# Nanobody variants against a Bacteroidota HEPN domain-containing protein

Target, a HEPN domain-containing protein from Bacteroidota (possibly one domain of it): METKVRGLFEEAFQKLEAAGEELCRPEEDVVSFLVCKHSQAAIENFLKGYLLKNNIEPKDYSNISSLYNKCLELNSNFSEIDLSNFTCKSYKPDSRSCTSISKVSGCFDIAGNLNSFLKKEKAFI

Starting nanobody, numbered sequentially rather than by an antibody scheme: QVQLQESGGGLVQAGGSLRLSCTTSGRTSSIYALSWFRQAPGEEREFVGAIFASHGFTYYADSVKGRFTISRDNAKNTFYLQMNSLKTEDTAVYYCAALLRRDHPVPENMDYWGQGTQVTVSS

Structure prediction before any mutation:
């Protein structure tokens, strides 16, 4: 349980770092799809880690919206995380939502805000 | 409108430390990212590091990673660049620059620039 929770949070940190690293590359070298993919993975793993830490099986929630809604049910402070700008759907055939730098930056910001929120909530302890 | 002013530059011996400040004024709540850049004579401006204002994520160029740290003091509207283990190749004019929109924090995209502060690292 603790090892699996730690693994989810560690992967989330790694994906957040990868997204930020990609975003900060010279503009001509940035692959916006990678920012999108890594941000989505970070968000998913942060939310899954939180559910598992609270003894809720994450496999029962198939997308970010359902993961988030369950987290919000457990802790109403999740309302601080604004998903209105979440447009990164790297698993969809239409990856065009992952080509706009402003949209992928928004997904990165959601991942960053989740990390900061979970630190504040002491979820990583 | 955002104004940026760097301070804290100077002469320091190799292995030493120096802290630069970037004081912000105006519509500072609009800052999406603040980046530090540096430029040695005859060279292109080089990315040093960035901080994203809303969540505090920081990223650093490989050449300074582990030695430099960016932080923010919201009460003072000031960003800091803490430079440790300084090397002679760190000698440059250091600039802070603000990006007010979601975009790449690269020189071409920066909306406002400070005037620069000289850092000289002697051997």
């Amino acid at each position: 349980m603790e090892t699996k929770v730690r693994g989810l949070f560690e992967e989330a940190f790694q994906k957040l770092e990868a997204a930020g690293e990609e975003l900060c590359r010279p503009e001509e070298d940035v692959v916006s799809f990678l920012v999108c993919k890594h941000s989505q993975a970070a968000i998913e793993n942060f939310l899954k880690g939180y559910l598992l830490k609270n003894n809720i099986e994450p496999k029962d929630y198939s997308n970010i919206s359902s993961l988030y809604n369950k987290c919000l049910e457990l802790n109403s402070n999740f309302s601080e995380i604004d998903l209105s700008n979440f447009t990164c759907k790297s698993y969809k055939p239409d990856s065009r939502s992952c080509t706009s730098i402003s949209k992928v930056s928004g997904c990165f910001d959601i991942a960053g805000n989740l990390n900061s929120f979970l630190k504040k909530e002491k979820a990583f302890i | 409108q955002v104004q940026l002013q760097e301070s804290g530059g100077g002469l320091v011996q190799a292995g030493g430390s120096l802290r630069l400040s970037c004081t912000t004024s105006g519509r500072t709540s609009s800052i999406y990212a603040l980046s530090w850049f540096r430029q040695a004579p005859g060279e292109e401006r080089e990315f040093v590091g960035a901080i994203f204002a809303s969540h505090g994520f920081t990223y650093y160029a490989d050449s300074v990673k582990g030695r430099f740290t960016i932080s923010r003091d919201n009460a003072k509207n000031t960003f800091y660049l803490q430079m440790n283990s300084l090397k002679t190749e760190d000698t440059a004019v250091y600039y802070c620059a603000a990006l007010l929109r979601r975009d790449h924090p690269v020189p071409e995209n920066m909306d406002y620039w400070g005037q620069g502060t000289q850092v000289t690292v002697s051997s």

All structures and binding effects described here were computed, not measured.

## H55P/Y59A

The H55P/Y59A variant was predicted to bind far less tightly than the starting design. In the binder's CDR2, His55 had lain against target Phe108, Asp109, Gly112 and Asn113, and Tyr59 against target Glu21 and Cys24. The variant could not be placed reliably. Lost packing or a loop strained by proline may have been responsible.

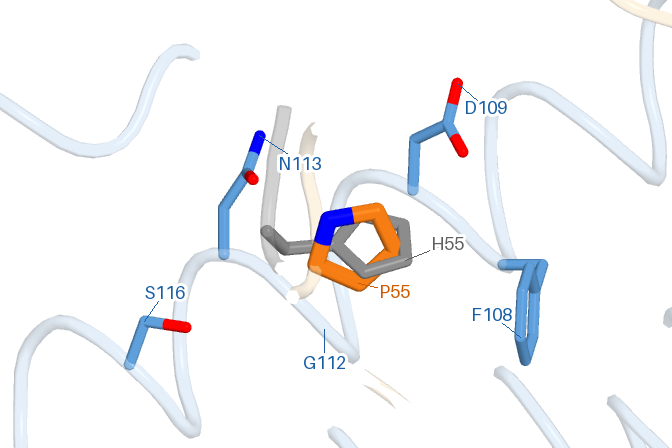
H55P beside target Phe108, Asp109 and Asn113, with the old side chain gray, the new one orange and target residues blue. In every panel, a dashed line is a polar contact in that particular model; the text counts only contacts that most of the models share.

## F57N

F57N seemed to help predicted binding and became the best design so far. In CDR2, Phe57 had covered target Leu16, Glu17, Gly20 and Phe108, whereas asparagine only grazed the surface. However, binder Tyr59 gained contact with target Glu17 and Gly20, and binder Ser54 hydrogen-bonded to target Asn113. Removing the ring may have let its neighbours settle.

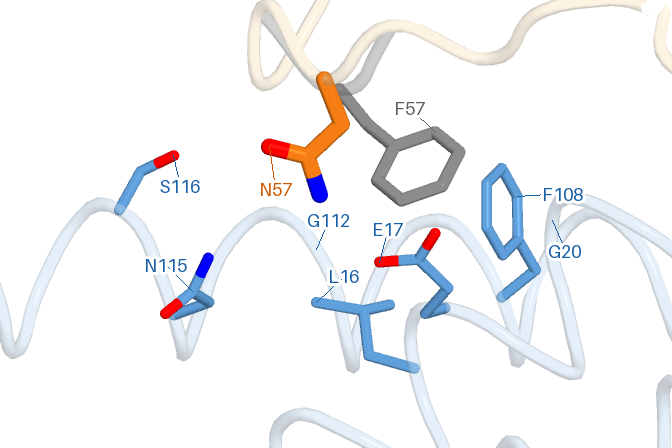
F57N with target Leu16, Glu17, Gly20 and Phe108.

## F52R/V106S

The F52R/V106S variant bound worse than the F57N design in the prediction. In CDR2, Arg52 traded phenylalanine's contacts with target Leu23 and Cys24 for a salt bridge to target Asp109. Binder Arg102 lost its own bridge to that aspartate, suggesting that the arginines competed. Position 106 in CDR3 stayed peripheral.

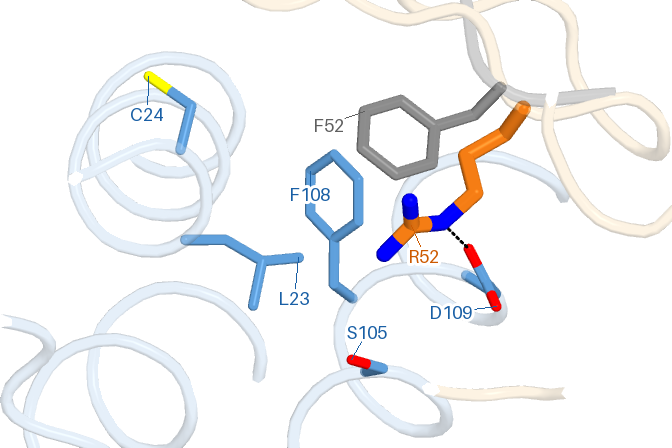
F52R with target Leu23, Cys24, Phe108 and Asp109.

## Y59R/V106D

Y59R/V106D was expected to bind much less tightly than the best design so far. Binder Arg59 lacked tyrosine's hydrogen bond to the target's Leu16 backbone and its contacts with target Glu17 and Phe108. Binder Asp106 hydrogen-bonded to the backbone of target Glu27 but brought negative charges together. Either change could have been costly.

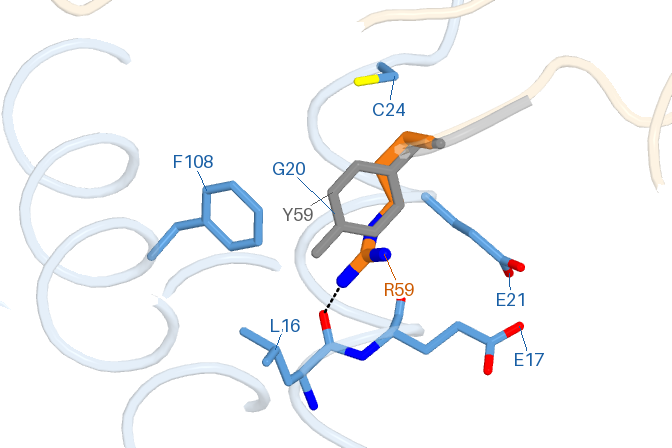
Y59R with target Leu16, Glu17, Glu21 and Phe108.

## N57D/V106P

N57D/V106P seemed to hurt predicted binding severely, and no dependable complex emerged. Both binder positions had made only glancing contact, so lost contacts did not explain the result. An added negative charge or a stiffened CDR3 might have contributed.

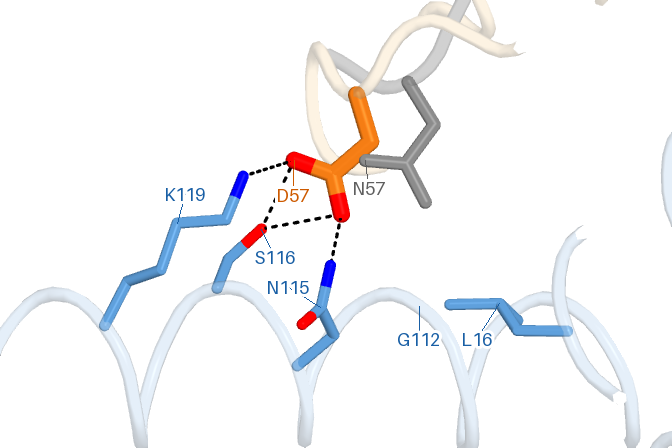
N57D with target Leu16, Gly112, Asn115 and Ser116.

## Y32F/H104W

The Y32F/H104W variant was computed to bind far worse, with its placement uncertain. In CDR1, phenylalanine lacked the hydroxyl of Tyr32, which had hydrogen-bonded to target Asp109. In CDR3, His104 had bonded to the backbone of target Leu23 and touched target Ile101, at a site where tryptophan may have been too large.

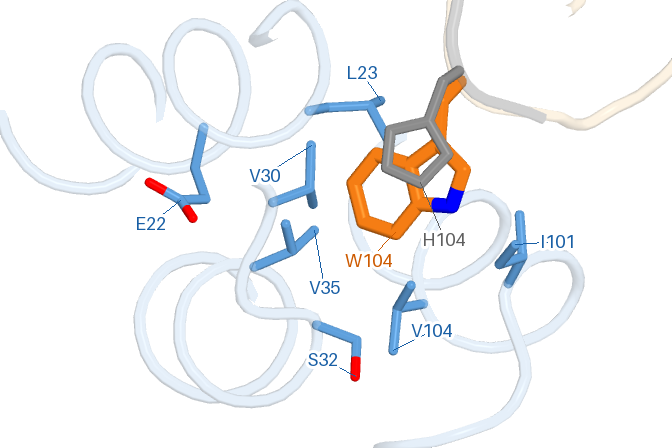
H104W with target Leu23, Val30 and Ile101.

## F52W

Taken alone, F52W was predicted to bind about as tightly as the F57N design and was not kept. Tryptophan met target Leu23, Cys24 and Phe108 just as phenylalanine had, suggesting that this nonpolar patch accepted either ring. Elsewhere, polar contacts were both gained and lost.

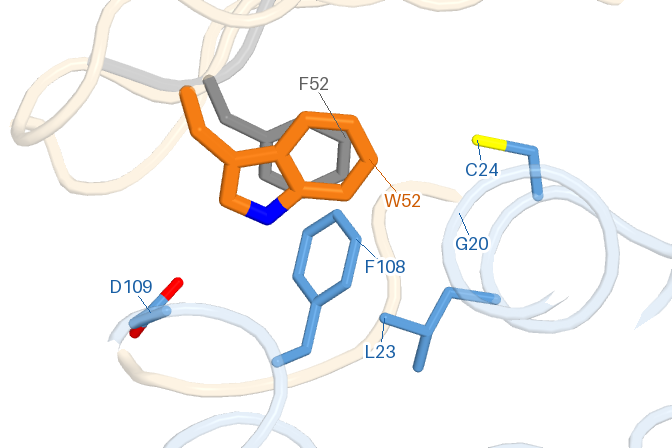
F52W with target Leu23, Cys24 and Phe108.

## H55W/H104Y

H55W/H104Y appeared to weaken modelled binding greatly. Binder Trp55 kept most of histidine's contacts but lost target Asn113. Binder Tyr104 gave up the hydrogen bond to target Leu23, yet reached target Glu27 and Val30 and bonded to target Ser32. These contacts did not account for so large a drop, though the bulkier rings may have fitted poorly.

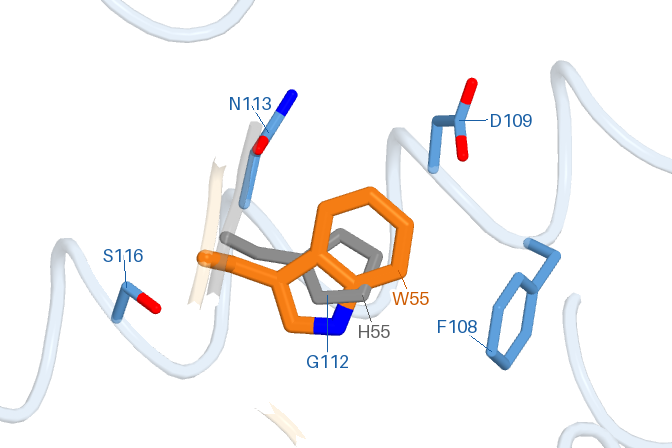
H55W with target Phe108, Asp109, Gly112 and Asn113.

## F52M/P105F

The F52M/P105F variant was predicted to bind far worse and had no trustworthy bound arrangement. Binder Phe52 and Pro105, in CDR3, had both rested on target Leu23 and Cys24. A flexible chain at one position and a large ring at the other may have upset this shared packing.

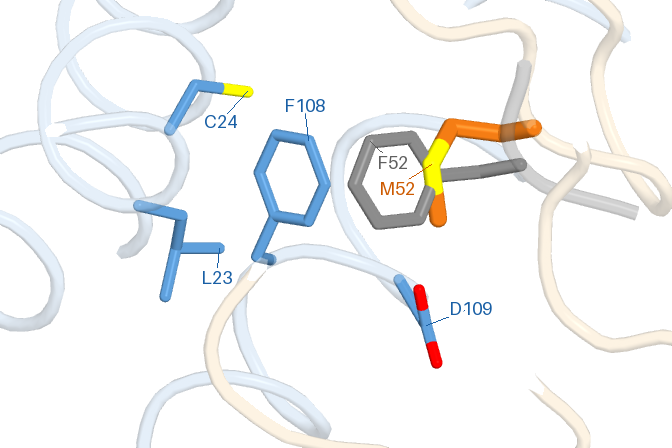
F52M with target Leu23, Cys24 and Phe108.

## S54Y

On its own, S54Y was expected to bind less tightly than the best design so far. This CDR2 serine had hydrogen-bonded to target Asn113, while tyrosine merely leaned against it. Binder Glu108 also came close to target Glu28. The lost bond or the repulsion could explain the decline.

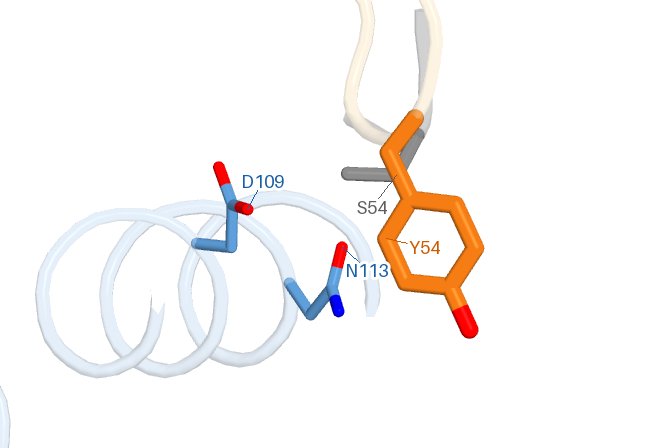
S54Y with target Asp109 and Asn113.

## H104F

H104F seemed to damage predicted binding badly, leaving the binder's position unresolved. Phenylalanine could not replace histidine's hydrogen bond to the backbone of target Leu23, and its larger, rigid ring may have fitted too poorly to compensate.

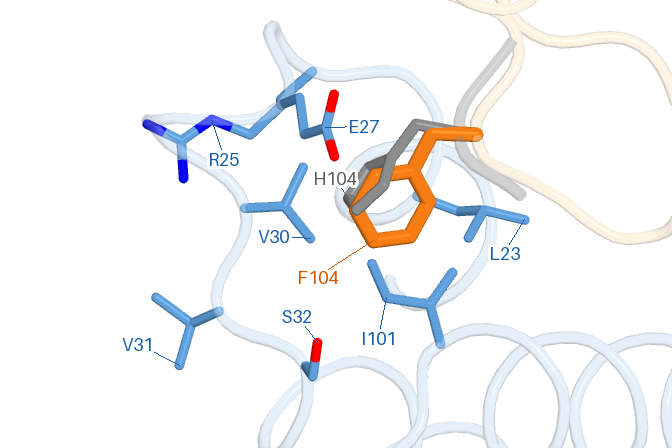
H104F with target Leu23, Glu27, Val30 and Ile101.

## H104L/P105V

The H104L/P105V variant was computed to bind better, and both substitutions joined F57N in the best design so far. Binder Leu104 lost histidine's hydrogen bond but nestled among target Leu23, Glu27, Val30 and Ile101. Binder Val105 kept contact with target Cys24 and formed a backbone-to-backbone hydrogen bond with target Leu23.

Unlike proline, valine has a backbone NH to donate. The pair may therefore have preserved a polar anchor while adding nonpolar packing, although neither substitution was tested separately.

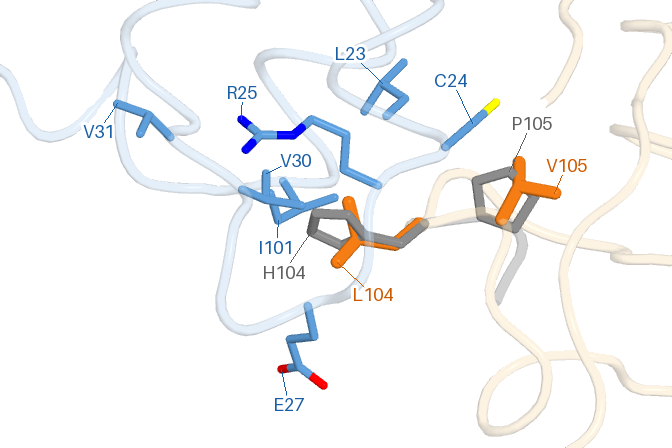
H104L/P105V with target Leu23, Cys24, Val30 and Ile101.

## F52W/Y59V

F52W/Y59V was predicted to bind more tightly than the best design so far and was carried forward. Binder Trp52 reached target Gly20 as well as Cys24 and Phe108. Binder Val59 kept only target Gly20 and Glu21, giving up tyrosine's hydrogen bond. F52W had been neutral earlier, so the larger ring and smaller neighbour may have complemented each other, though CDR3 had also changed since then.

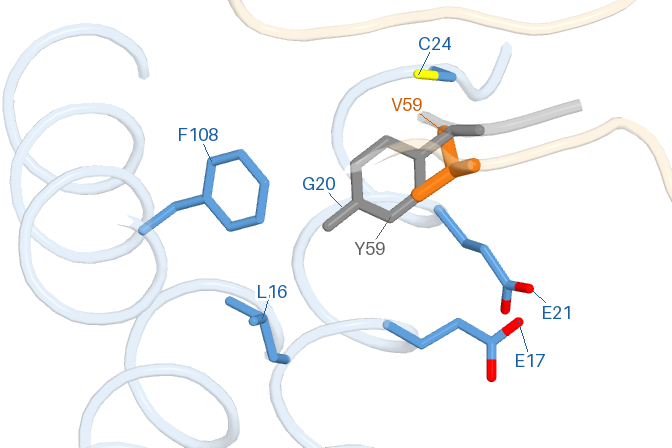
Y59V with target Leu16, Glu17, Gly20 and Glu21.

## H55Y/R102H

H55Y/R102H seemed to hurt computed binding. Binder Tyr55 reproduced histidine's contacts. In CDR3, Arg102 had lain along target Ser105 and Gly106 and formed a salt bridge with target Asp109, whereas His102 offered only a hydrogen bond to that aspartate. Lost reach and charge were a plausible cause, but were not isolated.

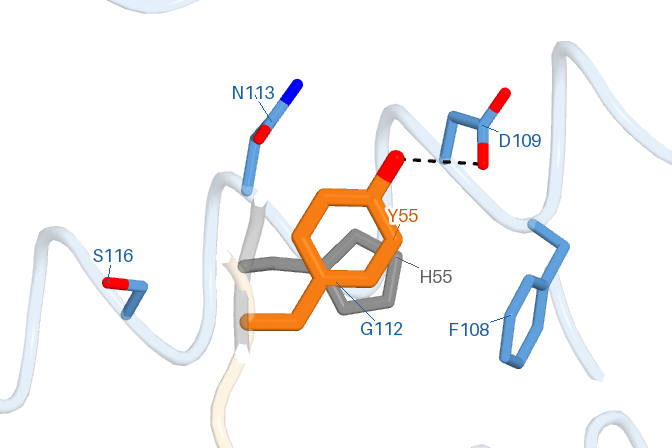
H55Y with target Phe108, Asp109, Gly112 and Asn113.

## R102P/V105P

The R102P/V105P variant bound far worse in the prediction. Binder Pro102 lost the salt bridge to target Asp109 and scarcely reached the helix. Binder Pro105 still touched target Cys24 but could not donate the backbone hydrogen bond to target Leu23. Both losses may have loosened CDR3.

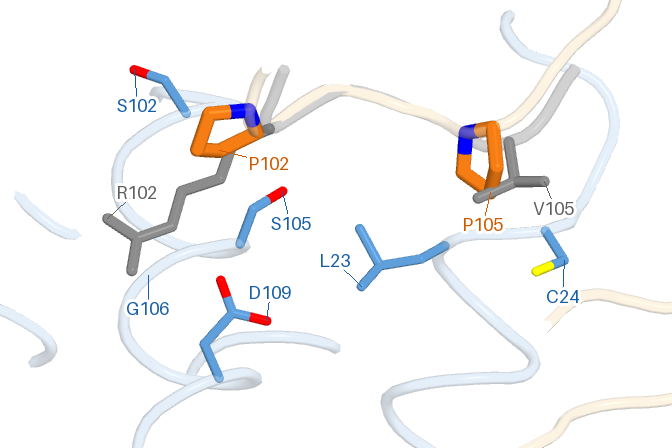
R102P/V105P with target Leu23, Cys24, Ser105 and Asp109.

## N57S/V59W

N57S/V59W was expected to bind about as tightly as the best design so far and was not kept. Binder Asn57 had by now formed hydrogen bonds to target Asn115 and the Gly112 backbone, which serine lost. Binder Trp59 spread over target Glu17, Glu21 and Cys24, perhaps offsetting that loss.

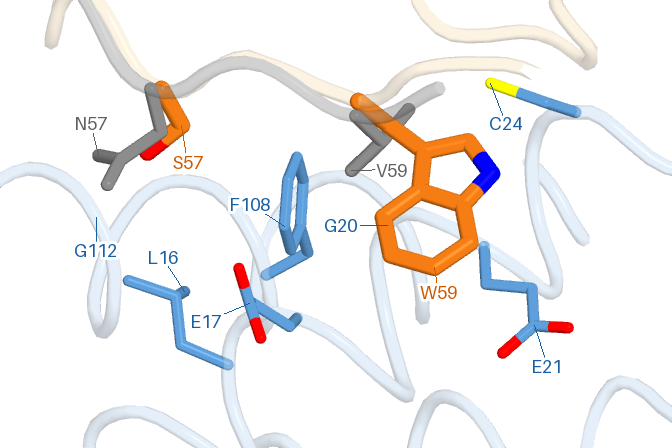
N57S/V59W with target Glu17, Glu21, Cys24 and Gly112.

## D103S/L104I

D103S/L104I seemed not to matter for predicted binding and was not adopted. Either residue at CDR3 position 103 only brushed target Ile101 and Ser105. Binder Ile104 lost target Leu23 but retained Glu27, Val30 and Ile101, suggesting that a similar aliphatic chain sufficed.

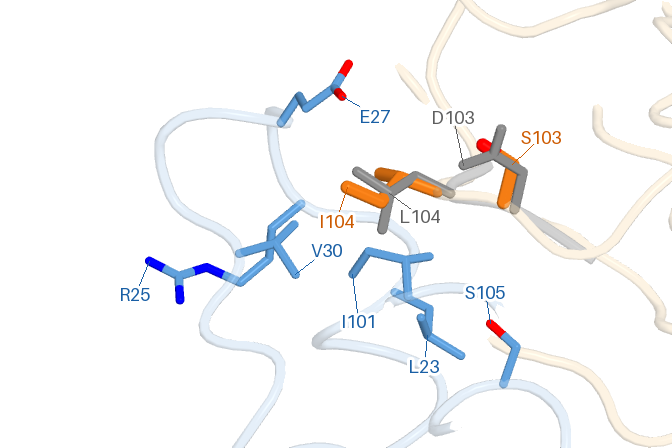
D103S/L104I with target Glu27, Val30, Ile101 and Ser105.

## F52W/F57N/Y59V/H104L/P105V

The best design overall carried these five substitutions. It was predicted to bind far better than the start, with a confidently modelled interface.

Final sequence: QVQLQESGGGLVQAGGSLRLSCTTSGRTSSIYALSWFRQAPGEEREFVGAIWASHGNTVYADSVKGRFTISRDNAKNTFYLQMNSLKTEDTAVYYCAALLRRDLVVPENMDYWGQGTQVTVSS

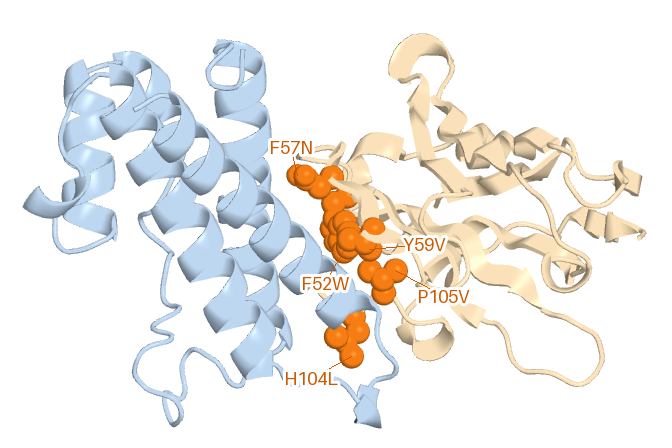
The whole final complex, with the target pale blue, the binder pale orange and side chains that differ from the start as orange spheres.

## What the predictions favored

The predictions favored polar partners around target Asp109: hydrogen bonds from binder Tyr32 and His55, and a salt bridge from the long, positive Arg102. An aromatic ring at binder position 52 suited target Cys24 and Phe108. A small polar residue was preferred to phenylalanine at binder position 57, and serine to tyrosine at 54. Binder position 59 accepted valine or an aromatic residue, given suitable accompanying substitutions.

In CDR3, the favored combination was a medium aliphatic chain at 104, against target Val30 and Ile101, with valine at 105 offering its backbone NH to target Leu23.

The predictions disfavored rings larger than histidine at binder position 104, most directly phenylalanine. Variants with arginine at 52 or 59, aspartate at 57 or 106, or new prolines in the binding loops also fared poorly, although these substitutions were only tested in pairs.